Researcher: The target is the cell shape determination protein CcmA, from unclassified Elusimicrobiota.

Target sequence: MEESMFGNKKENEFGVMETVIGAESSMQGTIRSKNSIRIDGKLDGEIAEANGVIIGETGQVQGDIKGNTVIVGGKVTGNITATSTLEILPKAQVYGDLHSALLTISEGATFEGNCVMSTDKNKVIEMNVENTRRR

Starting minibinder sequence: SIAFRWREDGVEVTLRDGVVSISHRGRLLVRIDARDAEILEVELDAAANVLKLKIRRKDGSILPLNLRYEDQ

Modelled complex:
């Protein structure tokens, strides 16, 4: 597979696909990238910053996701912040709260949680940190 | 054709050609592919900027959507 079947169009929209967790792999922890991340395996933790995030059909994330453009084809349990767009593909399963400027839900997708639609990418993130710092 | 249209306080919910679209003051917020679906409930609390929907999909399942939006 050259650059291959998702390749040229999605790489242009997402920039460089710098990090891939393969379908037979698992990781615990935090991923941060200035570029794009694809998860086809299991992540128990968070994606704290990225340009693009793709959760493939076999991908499973337990934790929060933050990116500019997020596409979910697999399972996410946690909150998703997509400062530009969030797309939930067919058969994807998302449990948690969503924050985005634009949300697309495909036929067959499962979503349970609240949606917060906002165009102010920087202010919303900073204010929420203050509200939750006390334990 | 348009199978459902609802509008109040700048919030618009439409079902057209199998697509549910939710906008506020002309800005698209949510798009749901929902072929053969029907809108069961639409409830707006405009003072809180909260919109609640229930959508019955073609397999009989209910998709509840609770959405908070900016007033500006």
């Amino acid at each position: 597979m050259e650059e291959s079947m998702f390749g040229n169009k999605k790489e242009n929209e997402f920039g460089v696909m710098e990090t891939v967790i393969g379908a037979e792999s698992s990781m615990q922890g935090t991923i941060r990238s200035k570029n794009s991340i694809r998860i086809d395996g299991k992540l128990d933790g968070e994606i704290a910053e990225a340009n693009g995030v793709i959760i493939g059909e076999t991908g499973q994330v337990q934790g929060d996701i933050k990116g500019n453009t997020v596409i979910v084809g697999g399972k996410v349990t946690g909150n998703i912040t997509a400062t530009s767009t969030l797309e939930i593909l067919p058969k994807a399963q998302v449990y948690g709260d969503l924050h985005s400027a634009l949300l697309t839900i495909s036929e067959g997708a499962t979503f349970e949680g609240n949606c917060v639609m906002s165009t102010d990418k920087n202010k919303v993130i900073e204010m929420n940190v203050e509200n939750t710092r006390r334990r | 054709s348009i199978a459902f249209r609802w509008r109040e306080d700048g919030v618009e919910v439409t079902l057209r050609d199998g697509v549910v679209s939710i906008s506020h003051r002309g800005r698209l917020l949510v798009r749901i592919d929902a072929r053969d679906a029907e809108i069961l409930e639409v409830e707006l609390d405009a003072a809180a900027n909260v919109l609640k929907l229930k959508i019955r999909r073609k397999d009989g399942s209910i998709l509840p959507l609770n959405l908070r939006y900016e007033d500006q």

Modeller: All structures and binding outcomes here come from computed predictions, not measurements.

Researcher: The first mutant changes the binder's Leu29 to Phe, Val30 to Trp and Arg35 to Lys. Should I worry about binding?

Modeller: Yes, it is predicted to worsen sharply. In the parent sequence, Leu29 and Val30 lie on a strand that pairs with the target, both touching its Met117, while Arg35 forms a salt bridge with its Glu107. The mutant has no reliable placement, perhaps because the rings crowd the paired strands.

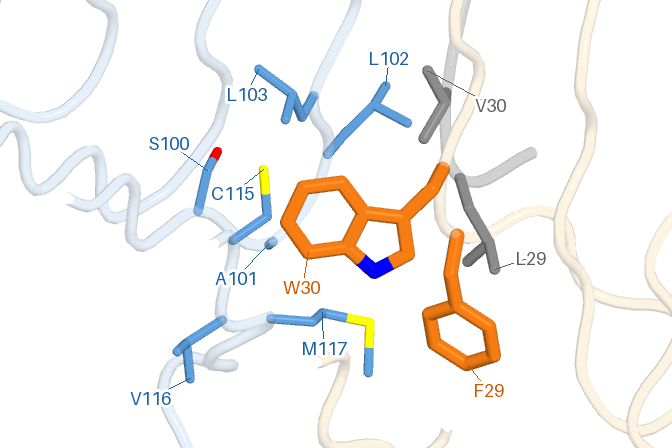
Val30 to Trp and Leu29 to Phe near target Leu103 and Met117, with old side chains gray, new ones orange and target residues blue. The close-ups each come from a single predicted structure, whose polar contacts are dashed; the text goes by what most predictions agree on, which may be fewer bonds.

Researcher: Should Asp33 to Glu with Arg57 to Tyr be considered a gain-of-binding mutant?

Modeller: Yes, it is predicted to gain binding. Glu33 keeps the backbone hydrogen bonds to target Ile105 and Glu107, though it loses packing. Position 57 trades a hydrogen bond to the backbone of target Ala109 for a ring resting on Glu107, and binder Leu63 reaches target Phe111. The added packing may help. This becomes the parent sequence.

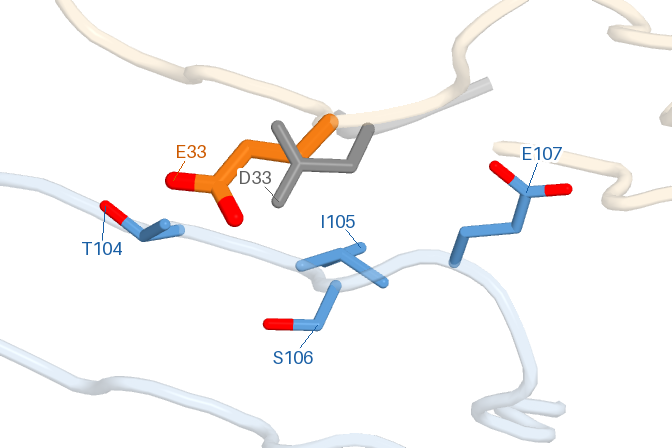
Asp33 to Glu beside target Ile105, Ser106 and Glu107.

Researcher: Good or bad for binding: Arg27 to Glu with Glu70 to Lys?

Modeller: Very bad, by prediction. Binder Arg27 and Glu70 hydrogen-bond to target Thr119 and Ser118 respectively, and both charge reversals remove those bonds. Lys70 makes a backbone bond with target Met117, but the binder shifts and loses its contact with Phe111. That target loop may help hold it in register.

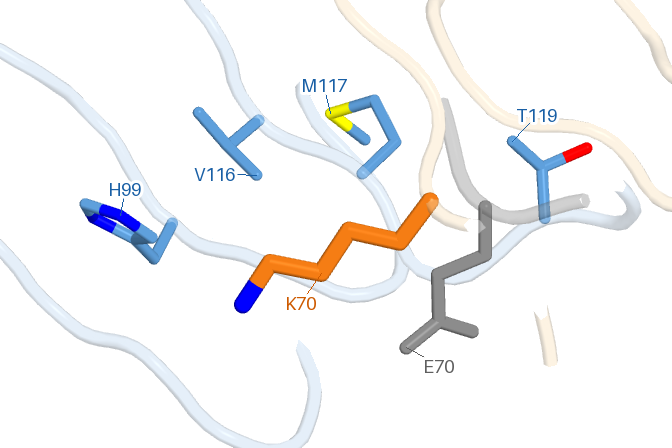
Glu70 to Lys near target Met117 and Thr119, with the old binder overlaid on the new pose.

Researcher: Does Ile32 to Val with Tyr57 to His strengthen binding?

Modeller: No, predicted binding stays about the same. The smaller Val32 still meets target Ile105. His57 gives up the contact with target Glu107, and binder Leu67 slips off target Met117, so these contacts seem dispensable here. The parent sequence stays.

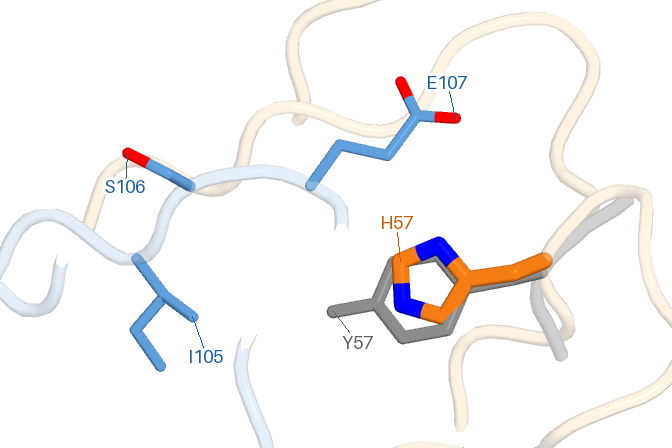
Tyr57 to His near target Ser106 and Glu107.

Researcher: Does the mutant with Leu65 to Gly and Arg68 to Glu lose affinity?

Modeller: Yes, the predicted loss is large. Both sit on the binder's other pairing strand, where Leu65 covers target Phe111 and Cys115, and Arg68 bonds through its backbone to Cys115 and Met117. No dependable complex emerges. Glycine removes a hydrophobic side chain and tends to loosen strands, although the charge reversal could also contribute.

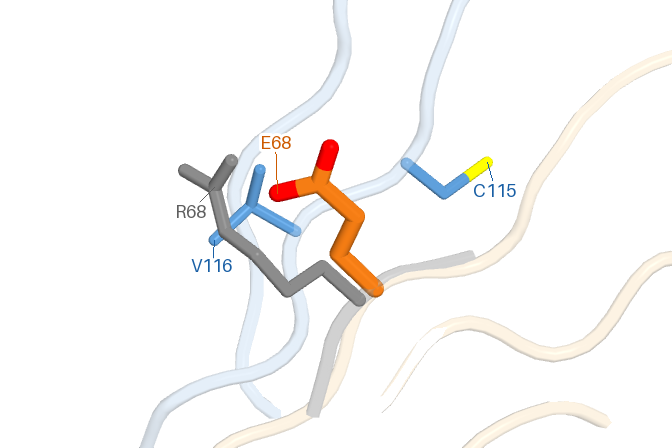
Arg68 to Glu near target Cys115 and Val116, overlaid on the earlier pose.

Researcher: Might Arg35 to Lys with Gln72 to Tyr wreck binding?

Modeller: No, the prediction leaves binding much as it is. Lys35 keeps the backbone hydrogen bond to target Glu107, and Tyr72, at the binder's previously unengaged tip, only grazes target Thr119. This suggests the first mutant suffered mainly from its aromatic replacements. Neither change is kept.

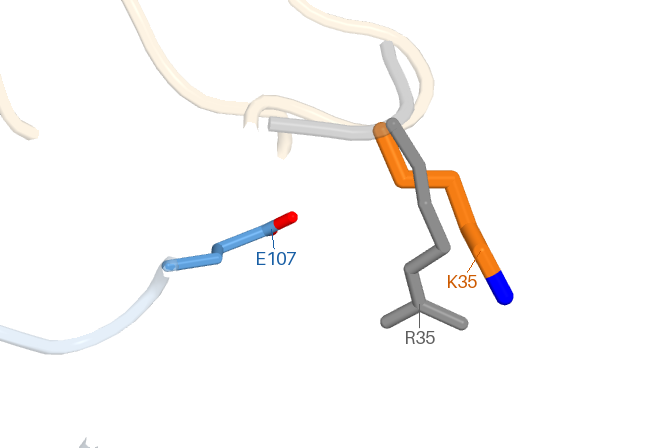
Arg35 to Lys beside target Glu107.

Researcher: Do Leu29 to Tyr, Arg31 to Glu and Leu63 to Ile make a gain-of-binding mutant?

Modeller: No, it is predicted to lose binding heavily. In the parent sequence, positions 29 and 31 pair with the backbone of target Leu103 and Ile105, and Leu63 lies against Ile105 and Phe111. Both pairing strands are altered and the mutant's position becomes uncertain, so no single replacement can be blamed.

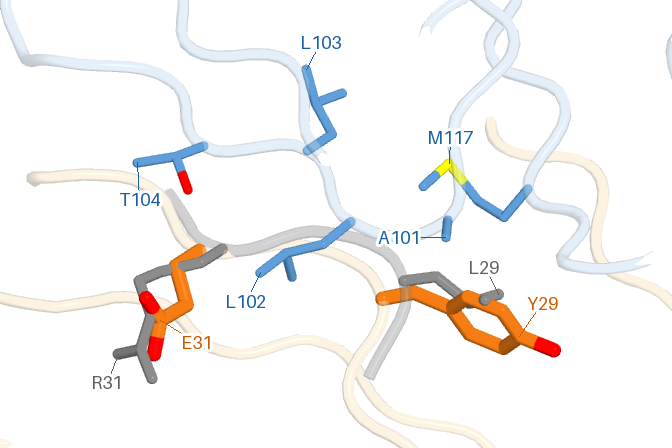
Leu29 to Tyr and Arg31 to Glu near target Leu102, Leu103, Thr104 and Met117.

Researcher: Good or bad: Lys58 to Met, Leu65 to Arg and Asn66 to Glu?

Modeller: Predicted to be very bad. Met58, like the lysine, only brushes target Glu107, and Glu66 still bonds to target Asn114 and Cys115. Arg65, however, abandons the packing on target Phe111 and Cys115, and the binder moves, weakening its hold on Glu107. As with glycine, I suspect that patch misses the leucine.

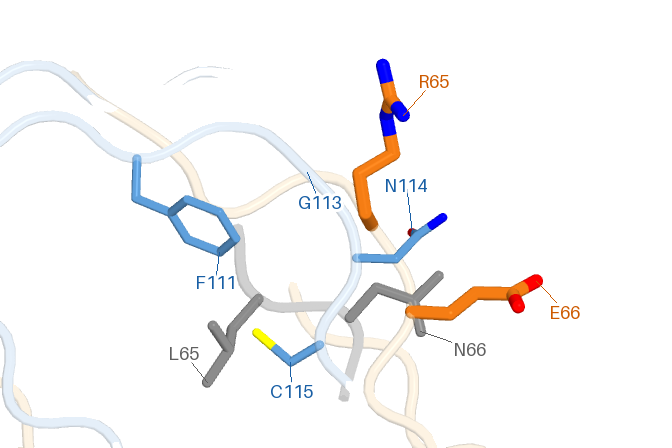
Asn66 to Glu and Leu65 to Arg near target Phe111, Asn114 and Cys115.

Researcher: Does Val30 to Thr with Arg35 to Asn strengthen binding?

Modeller: No, predicted binding gets weaker. Asn35 adds a hydrogen bond to target Glu107, but Thr30 keeps only Leu103 of valine's target partners, losing Met117. Threonine has nearly valine's shape, so its hydroxyl may be what this hydrophobic spot dislikes.

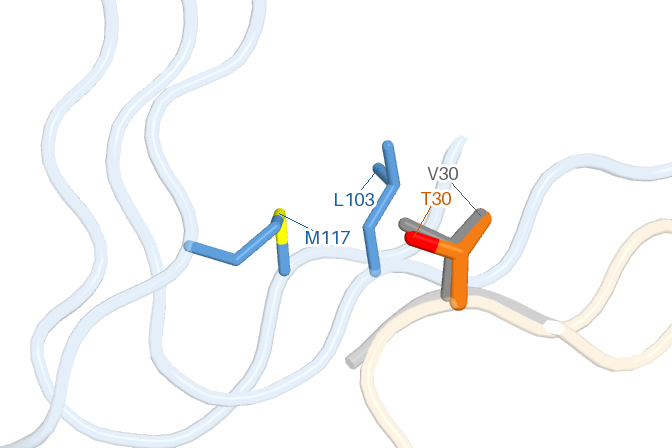
Val30 to Thr beside target Leu103 and Met117.

Researcher: Is affinity lost with Ile32 to Phe, Glu33 to Ala and Asp71 to Leu?

Modeller: Yes, the expected drop is steep. Binder Ile32 sits against target Ile105, Glu33 pairs with the target backbone, and Asp71 has no stable partner. The mutant finds no convincing arrangement. Since valine is tolerated at 32, phenylalanine may be too bulky, but it is not tested alone.

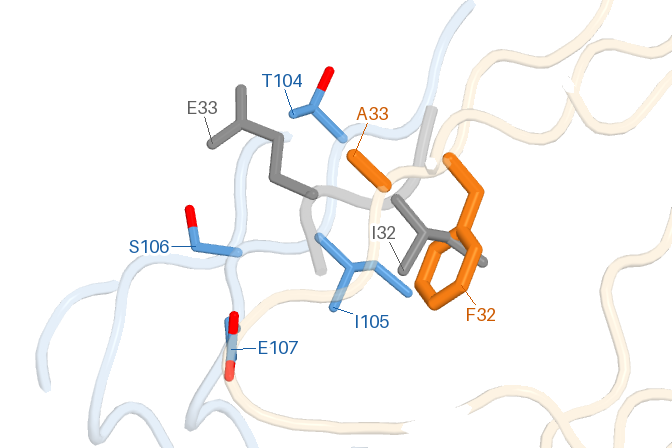
Glu33 to Ala and Ile32 to Phe near target Ile105 and Glu107, overlaid on the earlier pose.

Researcher: Should I worry about Arg25 to Asn with Arg31 to Ile?

Modeller: No, they are predicted to enhance binding. Loop position 25 stays clear of the target either way. Ile31 keeps arginine's backbone bonds to target Leu103 and Ile105 and adds packing on Leu102 and Thr104. A branched hydrophobic residue suits a strand, which makes Ile31 the likelier contributor. Both replacements join the parent sequence.

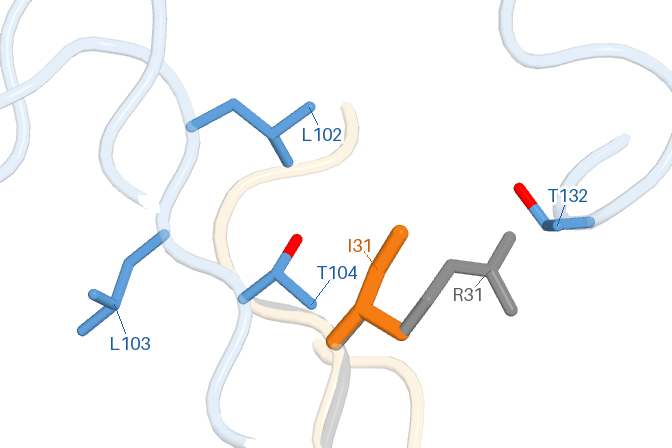
Arg31 to Ile near target Leu102 and Thr104, with the old binder overlaid on the new pose.

Researcher: Is Arg16 to Glu with Leu28 to Pro a gain-of-binding mutant?

Modeller: No, it loses binding in the prediction. Neither residue at 16 engages the target. Leu28 rests on target Leu102, which Pro28 only skims, and proline may also distort the start of the pairing strand.

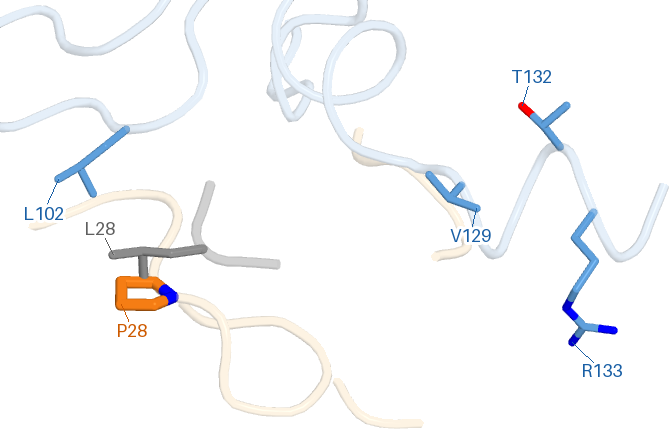
Leu28 to Pro near target Leu102.

Researcher: Good or bad: Arg27 to Lys with Ala34 to Ile?

Modeller: Very bad, as modelled. In this parent sequence Arg27 has no lasting target contact, nor does Lys27, while both residues at 34 just graze target Glu107. Binder Glu70 loses a hydrogen bond to target Thr119, but the contacts hardly explain so large a drop.

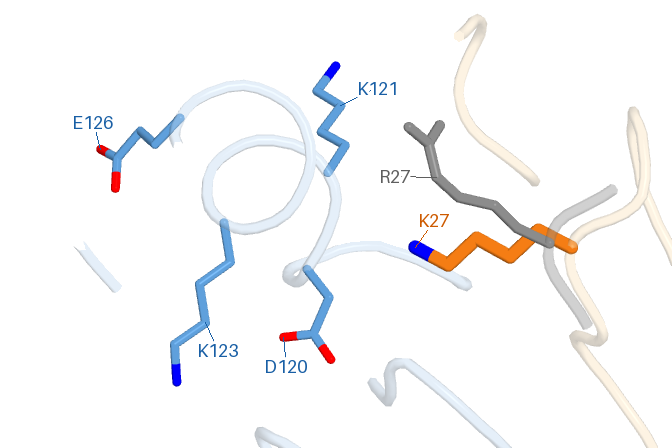
Arg27 to Lys near target Asp120, Lys123 and Glu126.

Researcher: Does Ile32 to Lys with Glu70 to Thr strengthen binding?

Modeller: No, predicted binding is far weaker. The parent sequence has Ile32 against target Ile105 and Glu70 hydrogen-bonded to target Thr119, whereas the mutant cannot be placed reliably. Lysine would put a charge against a hydrophobic side chain, and threonine may be too short to reach the loop.

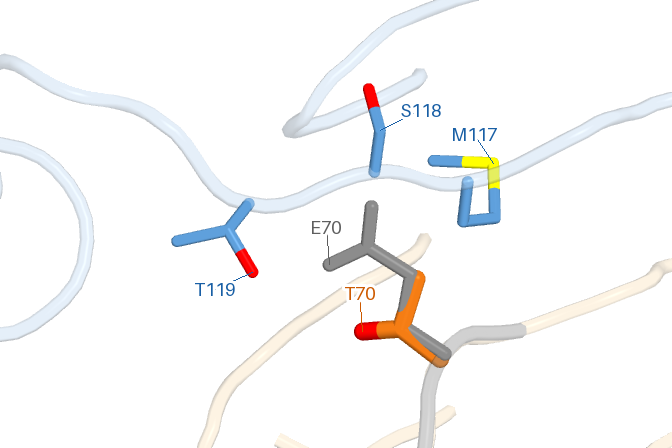
Glu70 to Thr near target Ser118 and Thr119, overlaid on the earlier pose.

Researcher: Does the mutant with Arg27 to Tyr and Ala34 to Asn lose affinity?

Modeller: Yes, a great deal by prediction. Tyr27 finds no steady partner. Asn34 presses on target Glu107 more than alanine does, while binder Tyr57 loses that residue and Glu70 again loses a bond to target Thr119. Position 34 may have little room, though losing Arg27 could equally be responsible.

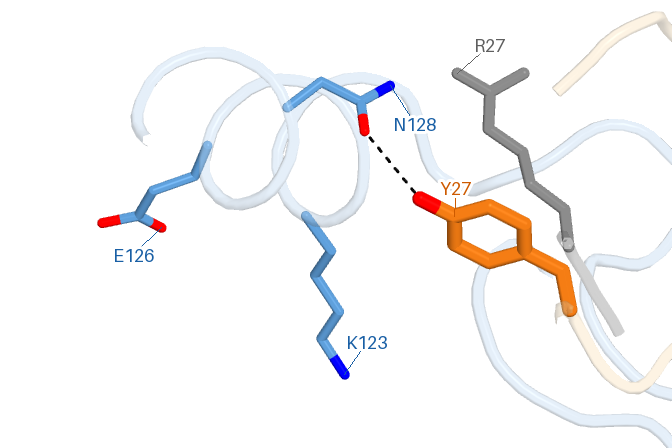
Arg27 to Tyr near target Lys123, Glu126 and Asn128.

Researcher: Could Asn66 to Asp with Leu67 to Val harm binding?

Modeller: Yes, binding is predicted to worsen. Asp66 keeps the backbone pairing with target Cys115 but drops the hydrogen bond to Asn114. Val67 scarcely reaches target Cys115 and Met117, which leucine covers. A new bond from binder Glu70 to target Ser118 apparently does not compensate.

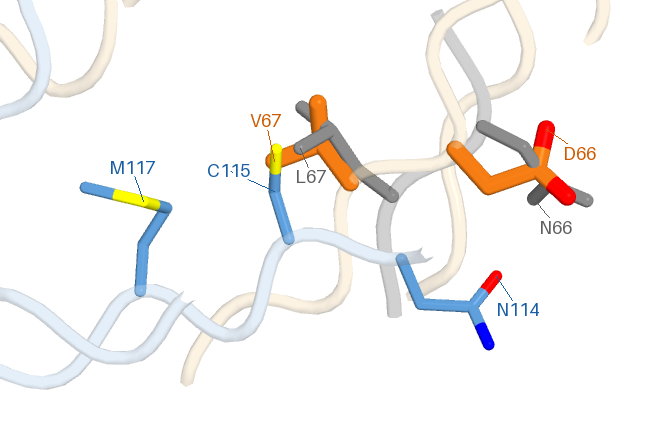
Asn66 to Asp and Leu67 to Val near target Asn114, Cys115 and Met117.

Researcher: Do Ser23 to Arg, Glu41 to Ala and Leu67 to Met make a gain-of-binding mutant?

Modeller: Yes, a gain is predicted. Positions 23 and 41 make no stable target contact before or after. Met67 meets target Cys115 and Met117 just as leucine does, with the binder repositioned. Flexible methionine may fit better, but the contacts do not settle the cause. This is the new parent sequence.

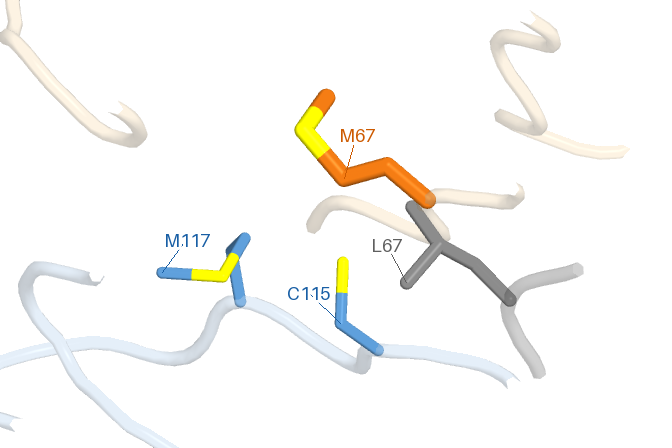
Leu67 to Met beside target Cys115 and Met117.

Researcher: Good or bad: Arg35 to Lys with Ile55 to Val?

Modeller: Bad, according to the prediction. Lys35 preserves the backbone bond to target Glu107, and position 55 stays off the target, yet the binder shifts. Lysine is tolerated in an earlier mutant, so Val55 may disturb the binder's own packing, something these contacts cannot show.

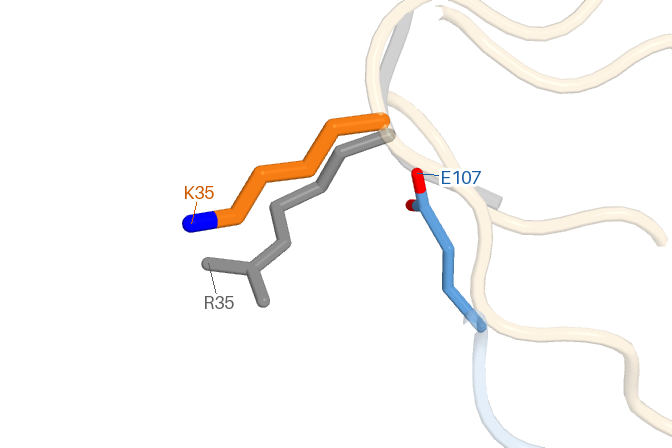
Arg35 to Lys next to target Glu107.

Researcher: Do Leu29 to Tyr, Asn66 to Asp and Tyr69 to Val strengthen binding?

Modeller: No, predicted binding gets much weaker. Tyr29 and Asp66 keep their backbone bonds to target Leu103 and Cys115, and position 69 still brushes target Met117. But the binder moves, and its Glu70 leaves target Ser118 and the Thr119 backbone to bond with Met117. Which replacement drives this is unclear.

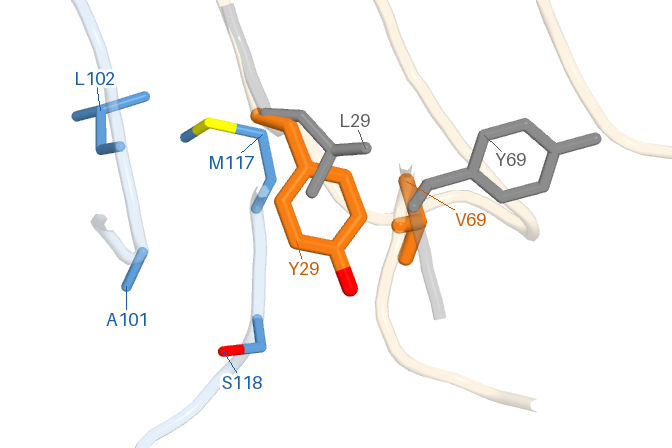
Leu29 to Tyr and Tyr69 to Val near target Leu102 and Met117, with the old binder overlaid on the new pose.

Researcher: Which design comes out best overall?

Modeller: The current parent sequence, with a confidently modelled interface and far better predicted binding than the start. It carries Ser23 to Arg, Arg25 to Asn, Arg31 to Ile, Asp33 to Glu, Glu41 to Ala, Arg57 to Tyr and Leu67 to Met.

Final sequence: SIAFRWREDGVEVTLRDGVVSIRHNGRLLVIIEARDAEILAVELDAAANVLKLKIRYKDGSILPLNMRYEDQ

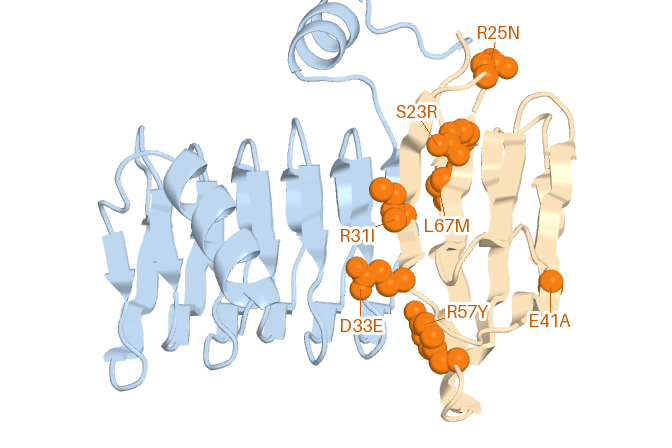
The whole final complex, with the target pale blue, the binder pale orange and side chains that differ from the start as orange spheres.

Researcher: What does this target want from a binder?

Modeller: The predictions favor two pairing strands. Binder positions 29, 31 and 33 bond to the backbone of target Leu103, Ile105 and Glu107, while 66 and 68 bond to Cys115 and Met117.

Along them, the favored side chains are hydrophobic and nonaromatic: Leu28 and Ile31 on target Leu102, Leu29 and Val30 on Met117, Ile or Val at 32 on Ile105, Leu65 on Phe111, and Met67 on Cys115 and Met117. At the edges, the predictions favor keeping binder Arg27 and Glu70 near target Thr119, and a small Ala34 near Glu107.

Every mutant combines replacements, so individual lessons remain inferences. Still, the predictions argue against rings at binder positions 29, 30 and 32, polar or charged residues at 30, 32 and 65, proline or glycine in the pairing strands, and a shortened side chain at 67.